# Nanobody substitutions against an enterobacterial succinate dehydrogenase iron-sulfur subunit

The target was the iron-sulfur subunit of succinate dehydrogenase from Enterobacteriaceae, an enzyme that links succinate oxidation to the respiratory chain. The sequence used may be one domain of it. The binder was a nanobody of 121 residues. Every structure here was computed, and each ranking was a prediction drawn from the modelled complex and its interface; nothing was measured.

Target sequence: MGTTRWEKRNIAEAIPIWKEELCTQCNHCVAACPHSAIRAKVVSPEAMEHAPASLHSLDVKSRDMRGQKYVLQVAPEDCTGCNLCVEVCPAKDRQNPEIKAINMMSRP
Starting binder (the first template): QVQLQESGGGLVQAGGSLRLSCAASRSSDGIAATNWYRQPPGMQRELVATIFDDGTLYYADSVKGRFTISRDRARNTVYLQMNSLKPEDTGVYYCNAMYFEGYYYEFEGYWGQGTQVTVSS

Co-folded model of the target and the binder:
């Protein structure tokens, strides 16, 4: 309500990186981000044909949106590196539980 | 548009308790999560606790075992029970509700105005 957003800082040296093969599409990371730096979108397969090859996507699990693609995007300029998205992510690799569907990694 | 009203803040002695309330003007339909944040004096806002629509709970390490987040869907209200308060818990506490809007998984976040919690030693 008219509240100024948190001050943005482009000083974060680590940002969240999505490992889509582990993702359950629960949206916890999006719901907990105080800066809206991480966002989930549903896009058409046609839109994905025009996207950069580096953009990862999943088939949407929700049946009412079958045939669409789920994309998780991070806006690095909005990220403060707070690690909350990782903290709230429930999806872990079975062999290495420290690896989740989203992890903080150094920017290239 | 959603309006959030925090209440229950105040001055309390260390070791005491407070219960914060966050009442929403909109039903919980379409809600993804309700978060409690706090901003200590001179510091950045930090996440304290979250209740997700699926019932999953999150607590920051600094408050685990002392704080409990809960929800009354009929009253559209989320609570933060704060026990064994320490001076380090002093700050402005903000309620934040994240709603799913529309077909495209667009989330909209709404913030309350904040309620002051002061814990004296």
């Amino acid at each position: 309500m008219g509240t100024t957003r948190w001050e943005k800082r482009n000083i974060a040296e680590a940002i969240p990186i999505w490992k889509e093969e582990l993702c359950t599409q629960c949206n916890h990371c999006v719901a907990a981000c105080p800066h809206s730096a991480i966002r989930a979108k549903v896009v058409s397969p046609e839109a994905m044909e025009h996207a950069p090859a580096s953009l990862h996507s999943l088939d949407v699990k929700s049946r009412d949106m079958r045939g669409q693609k789920y994309v998780l995007q991070v806006a690095p300029e909005d990220c403060t590196g707070c690690n909350l998205c990782v903290e709230v992510c429930p999806a872990k690799d079975r062999q290495n539980p420290e690896i989740k569907a989203i992890n903080m990694m150094s920017r290239p | 548009q959603v309006q959030l009203q925090e209440s229950g803040g105040g001055l309390v002695q260390a070791g005491g308790s407070l219960r914060l309330s966050c009442a929403a003007s909109r039903s919980s339909d379409g809600i993804a999560a309700t978060n409690w944040y706090r901003q200590p004096p001179g510091m950045q806002r930090e996440l304290v606790a979250t209740i997700f629509d699926d019932g999953t709970l999150y607590y920051a390490d600094s408050v685990k075992g002392r704080f409990t987040i809960s929800r009354d869907r009929a009253r559209n209200t989320v609570y933060l029970q704060m026990n064994s308060l320490k001076p380090e818990d002093t700050g402005v506490y903000y309620c934040n509700a994240m709603y799913f809007e529309g077909y495209y998984y667009e989330f909209e976040g709404y913030w309350g105005q904040g309620t002051q919690v002061t814990v004296s030693s």

## The site

Residues were numbered sequentially along each chain, not by an antibody scheme. In the starting model, binder CDR1 and CDR2 sat over target helices. N35 hydrogen-bonded to the backbone of A31, D54 hydrogen-bonded to H28, T56 packed on H28, F52 covered H28, A31 and V88, and Y58 lay on E87 and V88. Framework Y37 hydrogen-bonded to the backbone of A32 and packed on P34, while L47 packed on L84. In CDR3, M98 met A31, F107 packed on N27 and V30, Y105 packed on V42 and M65, and Y104 paired backbone to backbone with the target strand at V42.

## N35D and D54L

Two polar contacts were altered: N35 in CDR1, bonded to the backbone of A31, and D54 in CDR2, bonded to H28. It would seem, from the prediction, that N35D with D54L left affinity for the target much lower, so the template stayed unchanged. The model gave no trustworthy pose, and new contacts could not be read. Leucine cannot hydrogen-bond through its side chain, which may have cost the link to H28; the share due to N35D is unknown.

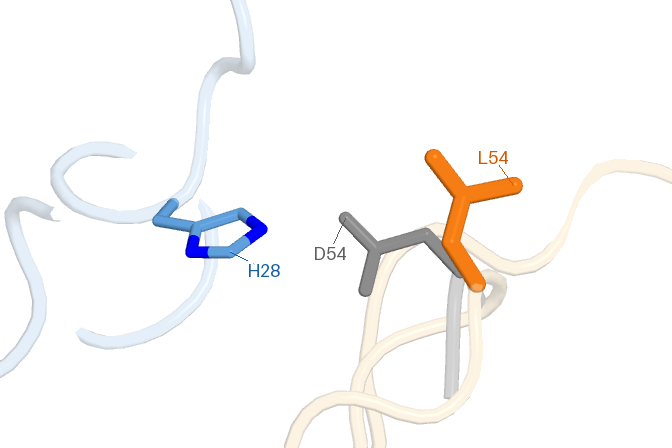
Close-up of D54L near target residue H28, with the old side chain gray, the new one orange and the target blue, the variant laid onto the earlier design's pose. Only one of the repeated predictions is pictured each time, with dashes for its possible hydrogen bonds; the text follows the consensus of the predictions, so the two can differ.

## A32F and T56N

A32 in CDR1 only brushed target A31, while T56 in CDR2 packed on H28. Predicted binding verdict for A32F and T56N in the binder: much worse. The template was kept. No dependable placement emerged for either new side chain. Phenylalanine is far larger than alanine, so crowding near A31 is a plausible cause, though T56N changed at the same time.

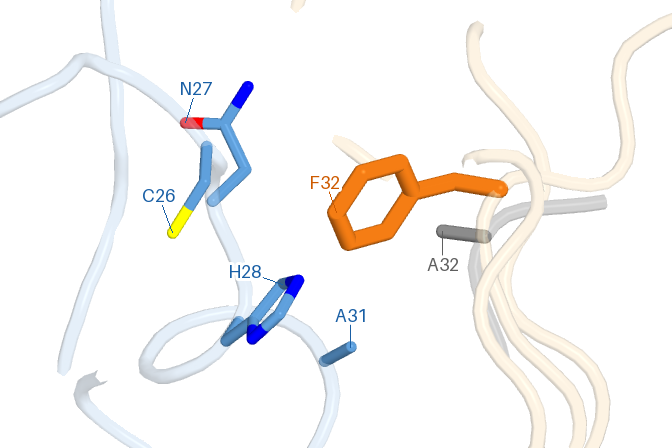
Close-up of A32F, with target residues C26, N27, H28 and A31 drawn.

## Y58V and F107I

Both substitutions replaced an aromatic residue with a smaller aliphatic one. Y58 in CDR2 had packed on E87 and V88, and F107 in CDR3 on N27 and V30. Following Y58V and F107I, the modelled complex showed impaired binding, and neither substitution was carried forward. The pose was too uncertain to list contacts. Loss of aromatic surface at two places would fit the result, but the pair cannot be separated.

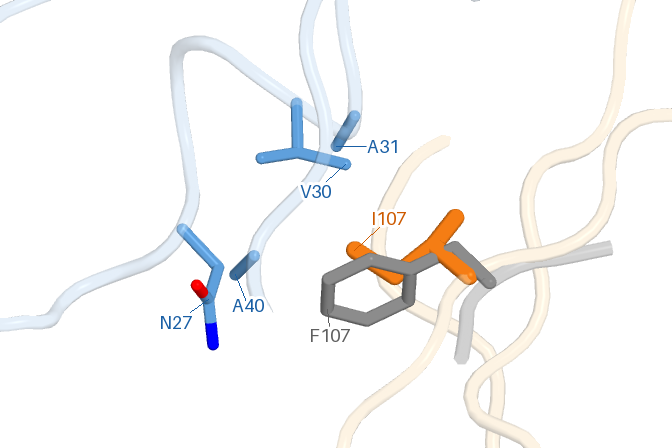
Close-up of F107I, with target residues N27, V30, A31 and A40 drawn.

## F52N, Y105R and E106L

F52 in CDR2 had covered H28, A31 and V88. In CDR3, Y105 had packed on V42 and M65, and E106 had lightly touched K41. With F52N, Y105R and E106L made together, predicted binding to the target went down sharply, and the template stood. The model again offered no reliable contacts. Two changes look unfavorable on simple grounds: asparagine is polar where F52 met a largely nonpolar patch, and leucine removed a negative charge near K41. The effect of Y105R could not be isolated.

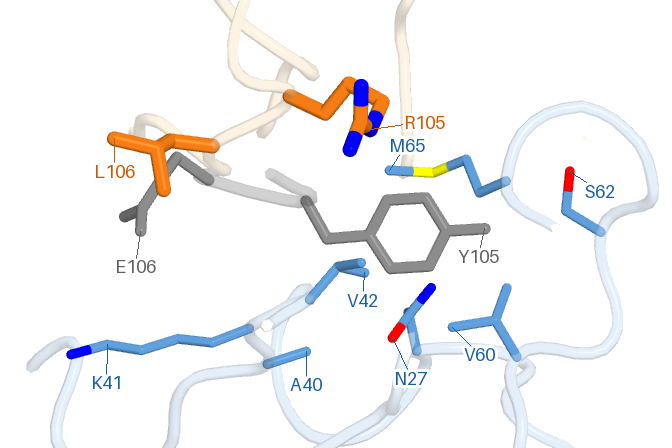
Close-up of Y105R and E106L laid onto the earlier design's pose, with target residues N27, A40, K41, V42, V60, S62 and M65 drawn.

## F52L and Y105M

The same two aromatic positions were tested with nonpolar, non-aromatic side chains. F52 still rested on H28, A31 and V88 in the template, and Y105 on V42 and M65. Against the target, the F52L and Y105M variant was predicted to perform worse than the template, which was retained. No pose was firm enough to interpret. Both replacements stayed nonpolar, so the loss of aromatic rings is one possible reason, shared between the two sites.

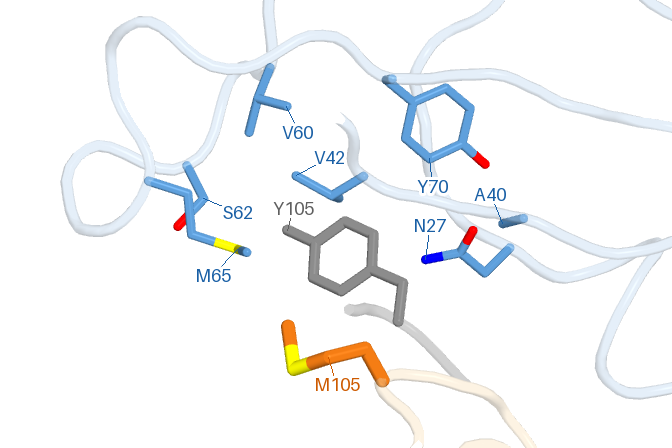
Close-up of Y105M laid onto the earlier design's pose, with target residues N27, A40, V42, V60, S62, M65 and Y70 drawn.

## Y103H and Y105R

Y103 in CDR3 had no lasting contact with the target, whereas Y105 packed on V42 and M65. A change was made to the binder: Y103H and Y105R. The predicted outcome for binding was an improvement, and both substitutions entered the template.

The pose shifted. R105 packed on V42 and formed a backbone-to-backbone hydrogen bond with it, while H103 still made no lasting contact. Nearby, F100 now packed on V42 and M65, and E106 on K41. The gain may reflect this broader CDR3 contact with the strand, but it belongs to the pair.

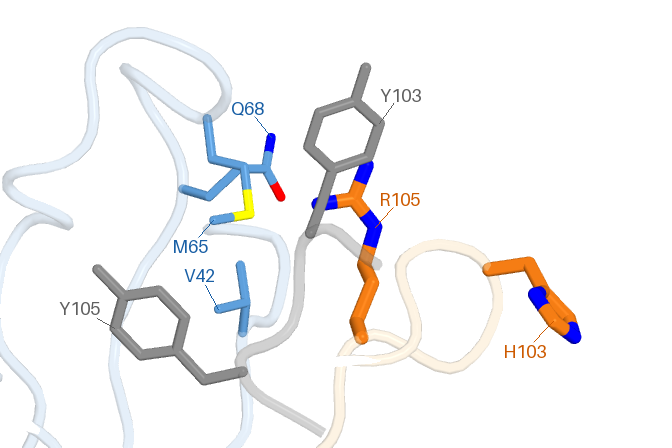
Close-up of Y105R and Y103H, the old binder laid onto the new pose, with target residues V42, M65 and Q68 drawn.

## D54E and R105V

D54 held its hydrogen bond to H28, and the newly installed R105 both packed on V42 and paired with its backbone. It would seem, from the model, that D54E with R105V left affinity for the target lower, and the template did not change.

E54 kept the bond to H28. V105 still packed on V42 but lost the backbone pairing, and F100 and E106 lost their contacts with V42, M65 and K41. Y58 gained packing on E87, and F107 on A31. The lost strand-side contacts probably outweighed those gains.

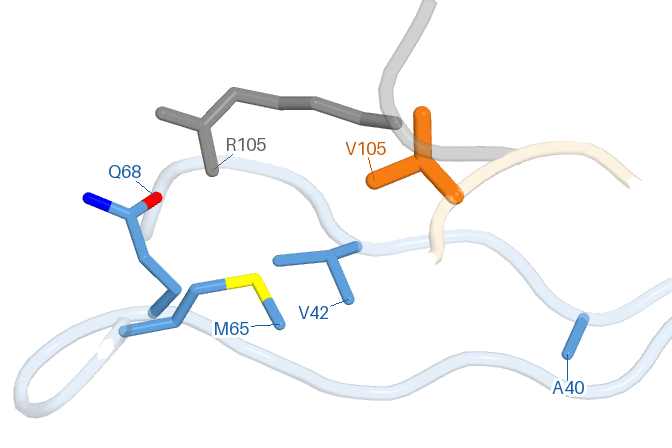
Close-up of R105V, with target residues A40, V42, M65 and Q68 drawn.

## A33G, M98K and F100Y

A33 in CDR1 grazed A31, M98 in CDR3 packed on A31, and F100 packed on V42 and M65. Predicted binding verdict for A33G, M98K and F100Y in the binder: much improved. All three joined the template.

K98 kept its packing on A31 and added side-chain hydrogen bonds to the backbones of A31 and C33. Y100 held the same two neighbors as F100, G33 still grazed A31, and binder A32 now packed on A31. The new polar contacts of K98 are the clearest candidate for the gain, though three substitutions arrived together.

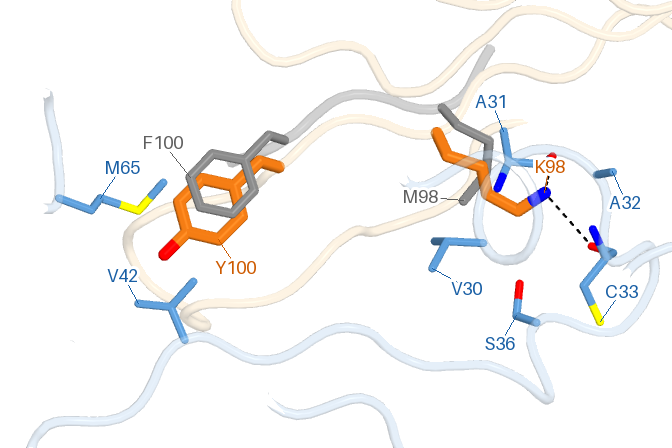
Close-up of M98K and F100Y, with target residues V30, A31, A32, C33, S36, V42 and M65 drawn.

## N96D and E106D

N96 in CDR3 touched A31 only lightly, and E106 packed on K41. Following N96D and E106D, the modelled complex showed impaired binding, so the template was unchanged.

D106 gained a salt bridge with R39 and packed on both R39 and K41. D96 made the same light touch as before. However, neighboring R105 lost its backbone pairing with V42 and its side-chain hydrogen bonds to the V42 backbone and to Q68. The new salt bridge apparently did not repay that loss.

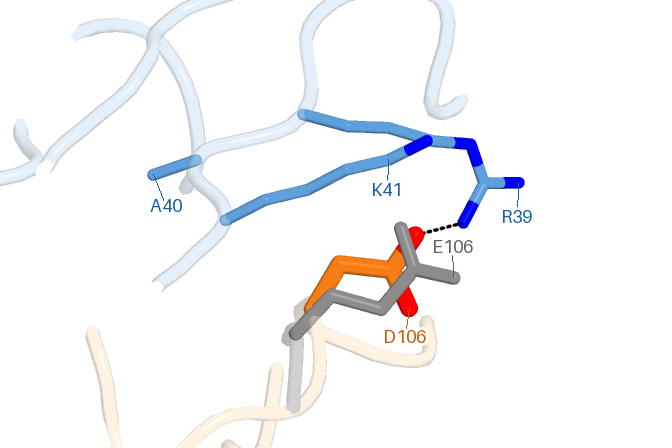
Close-up of E106D, with target residues R39, A40 and K41 drawn.

## G33W, N96R and R105G

G33 and N96 both sat lightly against A31. R105 was anchored by packing on V42, hydrogen bonds to its backbone, and another to Q68. With G33W, N96R and R105G made together, predicted binding to the target went down sharply, and none was kept. The model did not settle on a usable pose. Glycine removes the whole arginine side chain, and tryptophan is very bulky beside A31; either could have contributed.

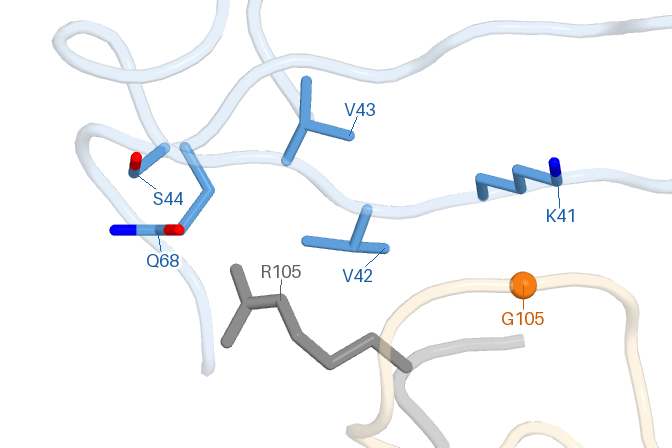
Close-up of R105G laid onto the earlier design's pose, with target residues K41, V42, V43, S44 and Q68 drawn.

## N96L and G102S

N96 still made only a light touch on A31, and G102, also in CDR3, had no lasting target contact. Against the target, the N96L and G102S variant was predicted to perform better than the template, and it became the new one.

L96 lightly met A31, C33 and P34, while S102 stayed clear of the target. K98 exchanged its bond to the A31 backbone for one to the V30 backbone, and E106 and E108 each formed a salt bridge with R39. A nonpolar leucine may suit its neighbors better than asparagine, but the contacts do not isolate its effect.

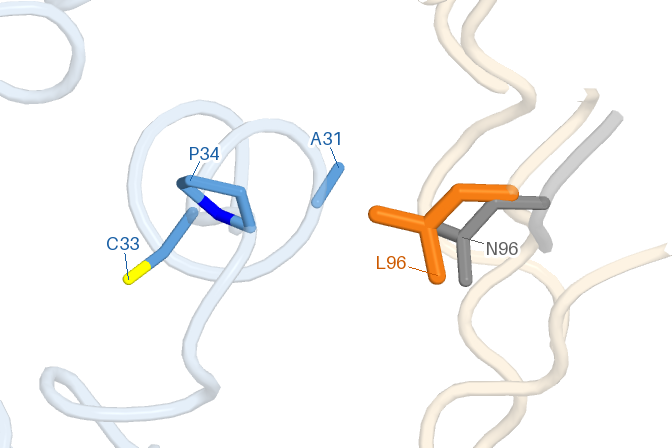
Close-up of N96L, with target residues A31, C33 and P34 drawn.

## K98Y and R105G

K98 packed on A31 and bonded to the backbones of V30 and C33. R105 kept its packing on V42 and its hydrogen bonds to V42 and Q68. A change was made to the binder: K98Y and R105G. The predicted outcome for binding was a decline, and the template was kept.

Y98 was well occupied, packing on V30 and A31 and hydrogen-bonding to S36 and to the backbones of C33 and S36. G105 retained only the backbone pairing with V42, and E108 lost its salt bridge with R39. The missing arginine side chain is a likely contributor.

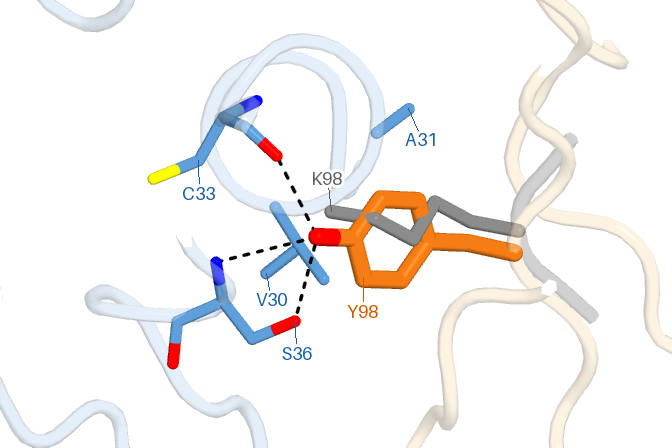
Close-up of K98Y, with target residues V30, A31, C33 and S36 drawn.

## Y100E and R105N

Y100 packed on V42 and M65, beside the well-anchored R105. It would seem, from the prediction, that Y100E with R105N left affinity for the target lower; neither was adopted.

E100 made no lasting contact, and N105 kept only packing on V42. F107 also lost A40, while Y37 gained packing on L84. A charged glutamate is poorly matched to nonpolar V42 and M65, which probably contributed alongside the loss of R105.

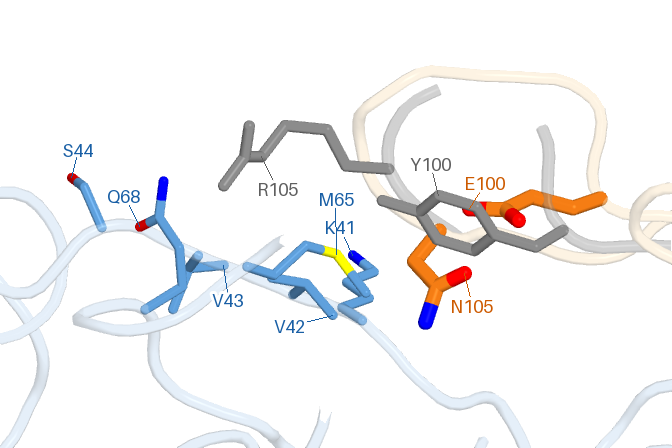
Close-up of R105N and Y100E, with target residues K41, V42, V43, S44, M65 and Q68 drawn.

## Y58I and R105V

Y58 now hydrogen-bonded to E87 and packed on V88, and R105 held V42 and Q68. Predicted binding verdict for Y58I and R105V in the binder: much worse. The template remained.

I58 kept V88 but not the bond to E87, which its side chain cannot make. V105 packed on A40, V42 and Y70 without any hydrogen bond. Y100 lost V42 and M65, and A32 lost A31. F52 gained packing on A32, and E106 a backbone pairing with A40. Lost polar contacts at both sites may explain the drop.

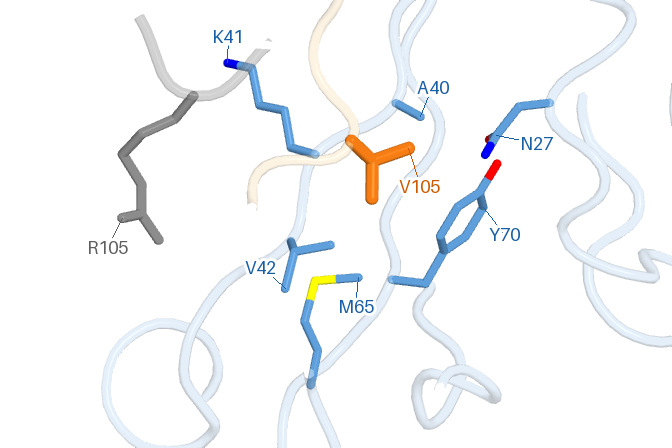
Close-up of R105V, the old binder laid onto the new pose, with target residues N27, A40, K41, V42, M65 and Y70 drawn.

## A32W and F52S

A32 packed on A31, and F52 on H28, A31 and V88. Following A32W and F52S, the modelled complex showed strongly impaired binding, and the template was retained.

The pose shifted. W32 packed on S62 and M65 instead of A31, and S52 made no lasting contact. Y37 lost P34, D54 lost H28, and K98 lost its bond to the C33 backbone, while F107 gained a backbone pairing with A40. The bulk of tryptophan and the small, polar serine could both have disturbed the helix-facing side.

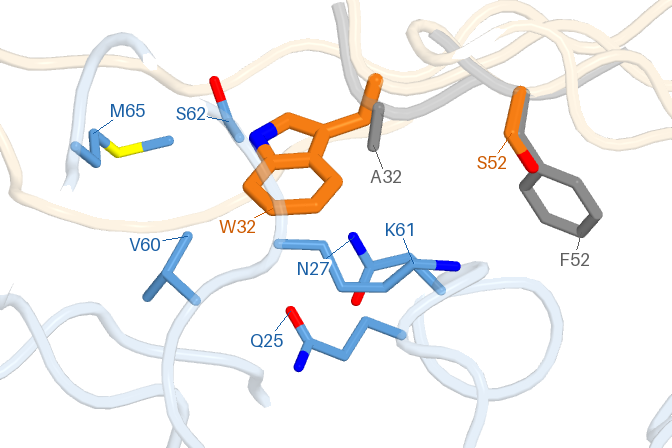
Close-up of A32W and F52S, the old binder laid onto the new pose, with target residues Q25, N27, V60, K61, S62 and M65 drawn.

## R105Y and F107L

This variant restored the original tyrosine at 105 and shortened F107, which packed on N27, V30 and A40. With R105Y and F107L made together, predicted binding to the target went down sharply, and neither was carried forward.

Y105 packed on V42 and M65 but lost the hydrogen bonds of R105. L107 packed on V30 and A31, giving up N27 and A40. Y100 left V42 and M65 for a hydrogen bond to N27, and A32 lost A31. Y37 and Y58 gained packing on L84 and E87. The lost R105 bonds are a reasonable partial explanation.

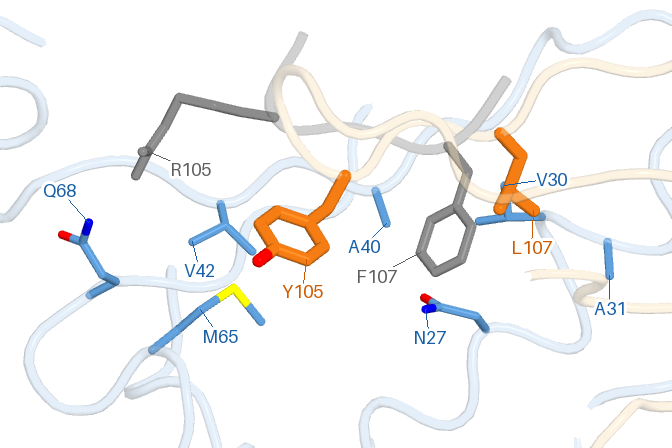
Close-up of R105Y and F107L, with target residues N27, V30, A31, A40, V42, M65 and Q68 drawn.

## F52L, D54H and F107L

F52 packed on H28, A31 and V88, D54 hydrogen-bonded to H28, and F107 packed on N27, V30 and A40. Against the target, the F52L, D54H and F107L variant was predicted to perform much worse than the template, which was kept. No reliable pose was available. Two aromatic rings and one acidic group were removed together, so the loss cannot be assigned to any one of them.

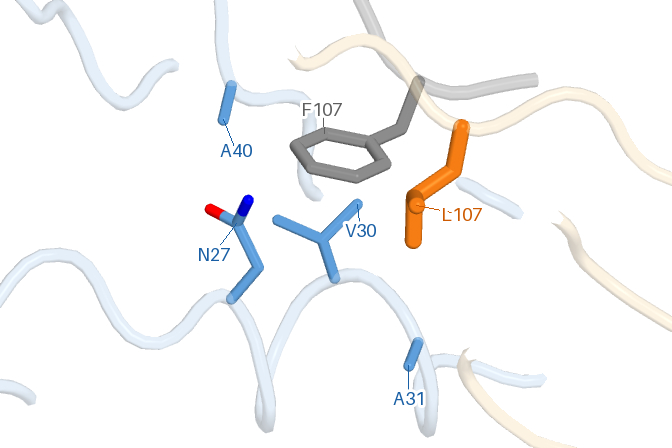
Close-up of F107L, with target residues N27, V30, A31 and A40 drawn.

## L96M, Y100F and F107Y

L96 lightly met A31, C33 and P34, Y100 packed on V42 and M65, and F107 on N27, V30 and A40. A change was made to the binder: L96M, Y100F and F107Y. The predicted outcome for binding was essentially no change, and the template was left as it was.

M96 and F100 kept their predecessors' contacts. Y107 did too, and added a hydrogen bond to N27, while E108 lost its salt bridge with R39. The substitutions were similar in size and character, which fits the level result.

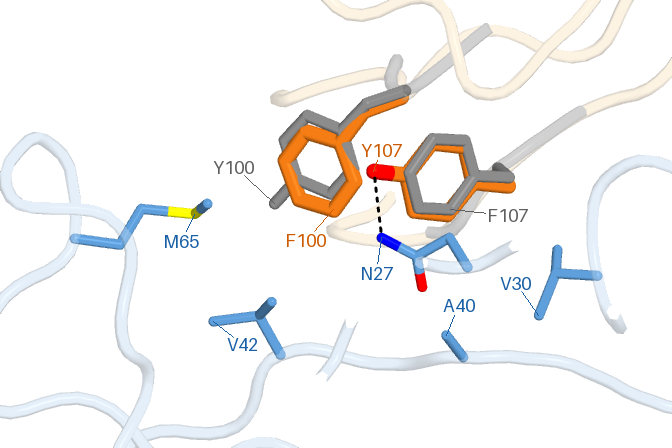
Close-up of F107Y and Y100F, with target residues N27, V30, A40, V42 and M65 drawn.

## The best design

The best-ranked design was the template formed by N96L and G102S, on top of Y103H, Y105R, A33G, M98K and F100Y. Its predicted binding was far better than that of the starting binder.

Final binder: QVQLQESGGGLVQAGGSLRLSCAASRSSDGIAGTNWYRQPPGMQRELVATIFDDGTLYYADSVKGRFTISRDRARNTVYLQMNSLKPEDTGVYYCLAKYYESHYREFEGYWGQGTQVTVSS

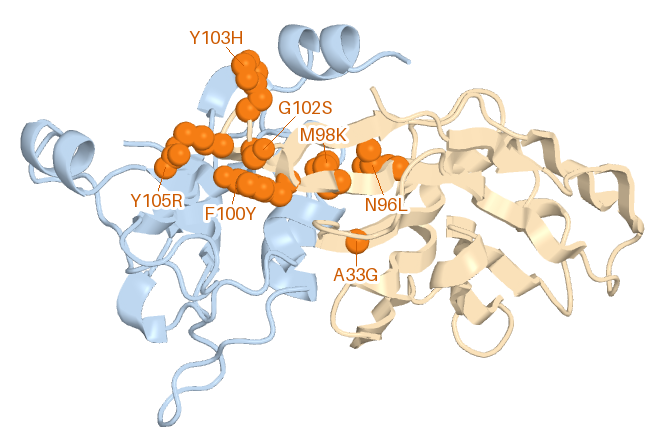
The whole final complex, with the target pale blue, the binder pale orange and the side chains that differ from the start shown as orange spheres.

## What this target wants from a binder

The predictions favor a binder that grips the target's helices with CDR1 and CDR2 while CDR3 follows the strand around V42.

On the helix side, they favor a large aromatic residue at 52 over H28, A31 and V88; leucine, asparagine and serine all appeared in losing variants, though never alone. An acid at 54 suits H28. Glutamate preserved that bond, yet its variant still ranked lower alongside R105V. Tyrosine at 58 can pack on V88 and bond to E87, which valine and isoleucine cannot do. Positions 32 and 33, close to A31, seem to call for small residues, since the variants with phenylalanine or tryptophan there fell far behind.

In CDR3, lysine at 98 can pack on A31 and reach nearby backbone groups. Position 96 tolerates leucine or methionine, while variants with a charged residue there did worse. Position 100 wants an aromatic ring against V42 and M65, with tyrosine and phenylalanine both acceptable and glutamate a poor match. Position 107 also favors an aromatic ring: phenylalanine and tyrosine held up, but variants with isoleucine or leucine did not.

Arginine at 105 is the most repeatedly tested feature. Once it was in the template, every variant that replaced it ranked lower, although other substitutions always came along. Its value also seems to depend on context, because it first appeared in a failed combination with F52N and E106L. Glutamate at 106 suits K41 and R39; aspartate could still reach both, but in a variant that lost the R105 hydrogen bonds. The E108 salt bridge with R39 looks less essential, since a variant without it held level.

The main things to avoid are bulk beside A31, charge against V42 and M65, and trading away the R105 contacts for a single new one elsewhere. N35, Y37, L47, T56 and W111 also touch the target in the final model, but they were tested only in combination or not at all, so their individual importance remains open.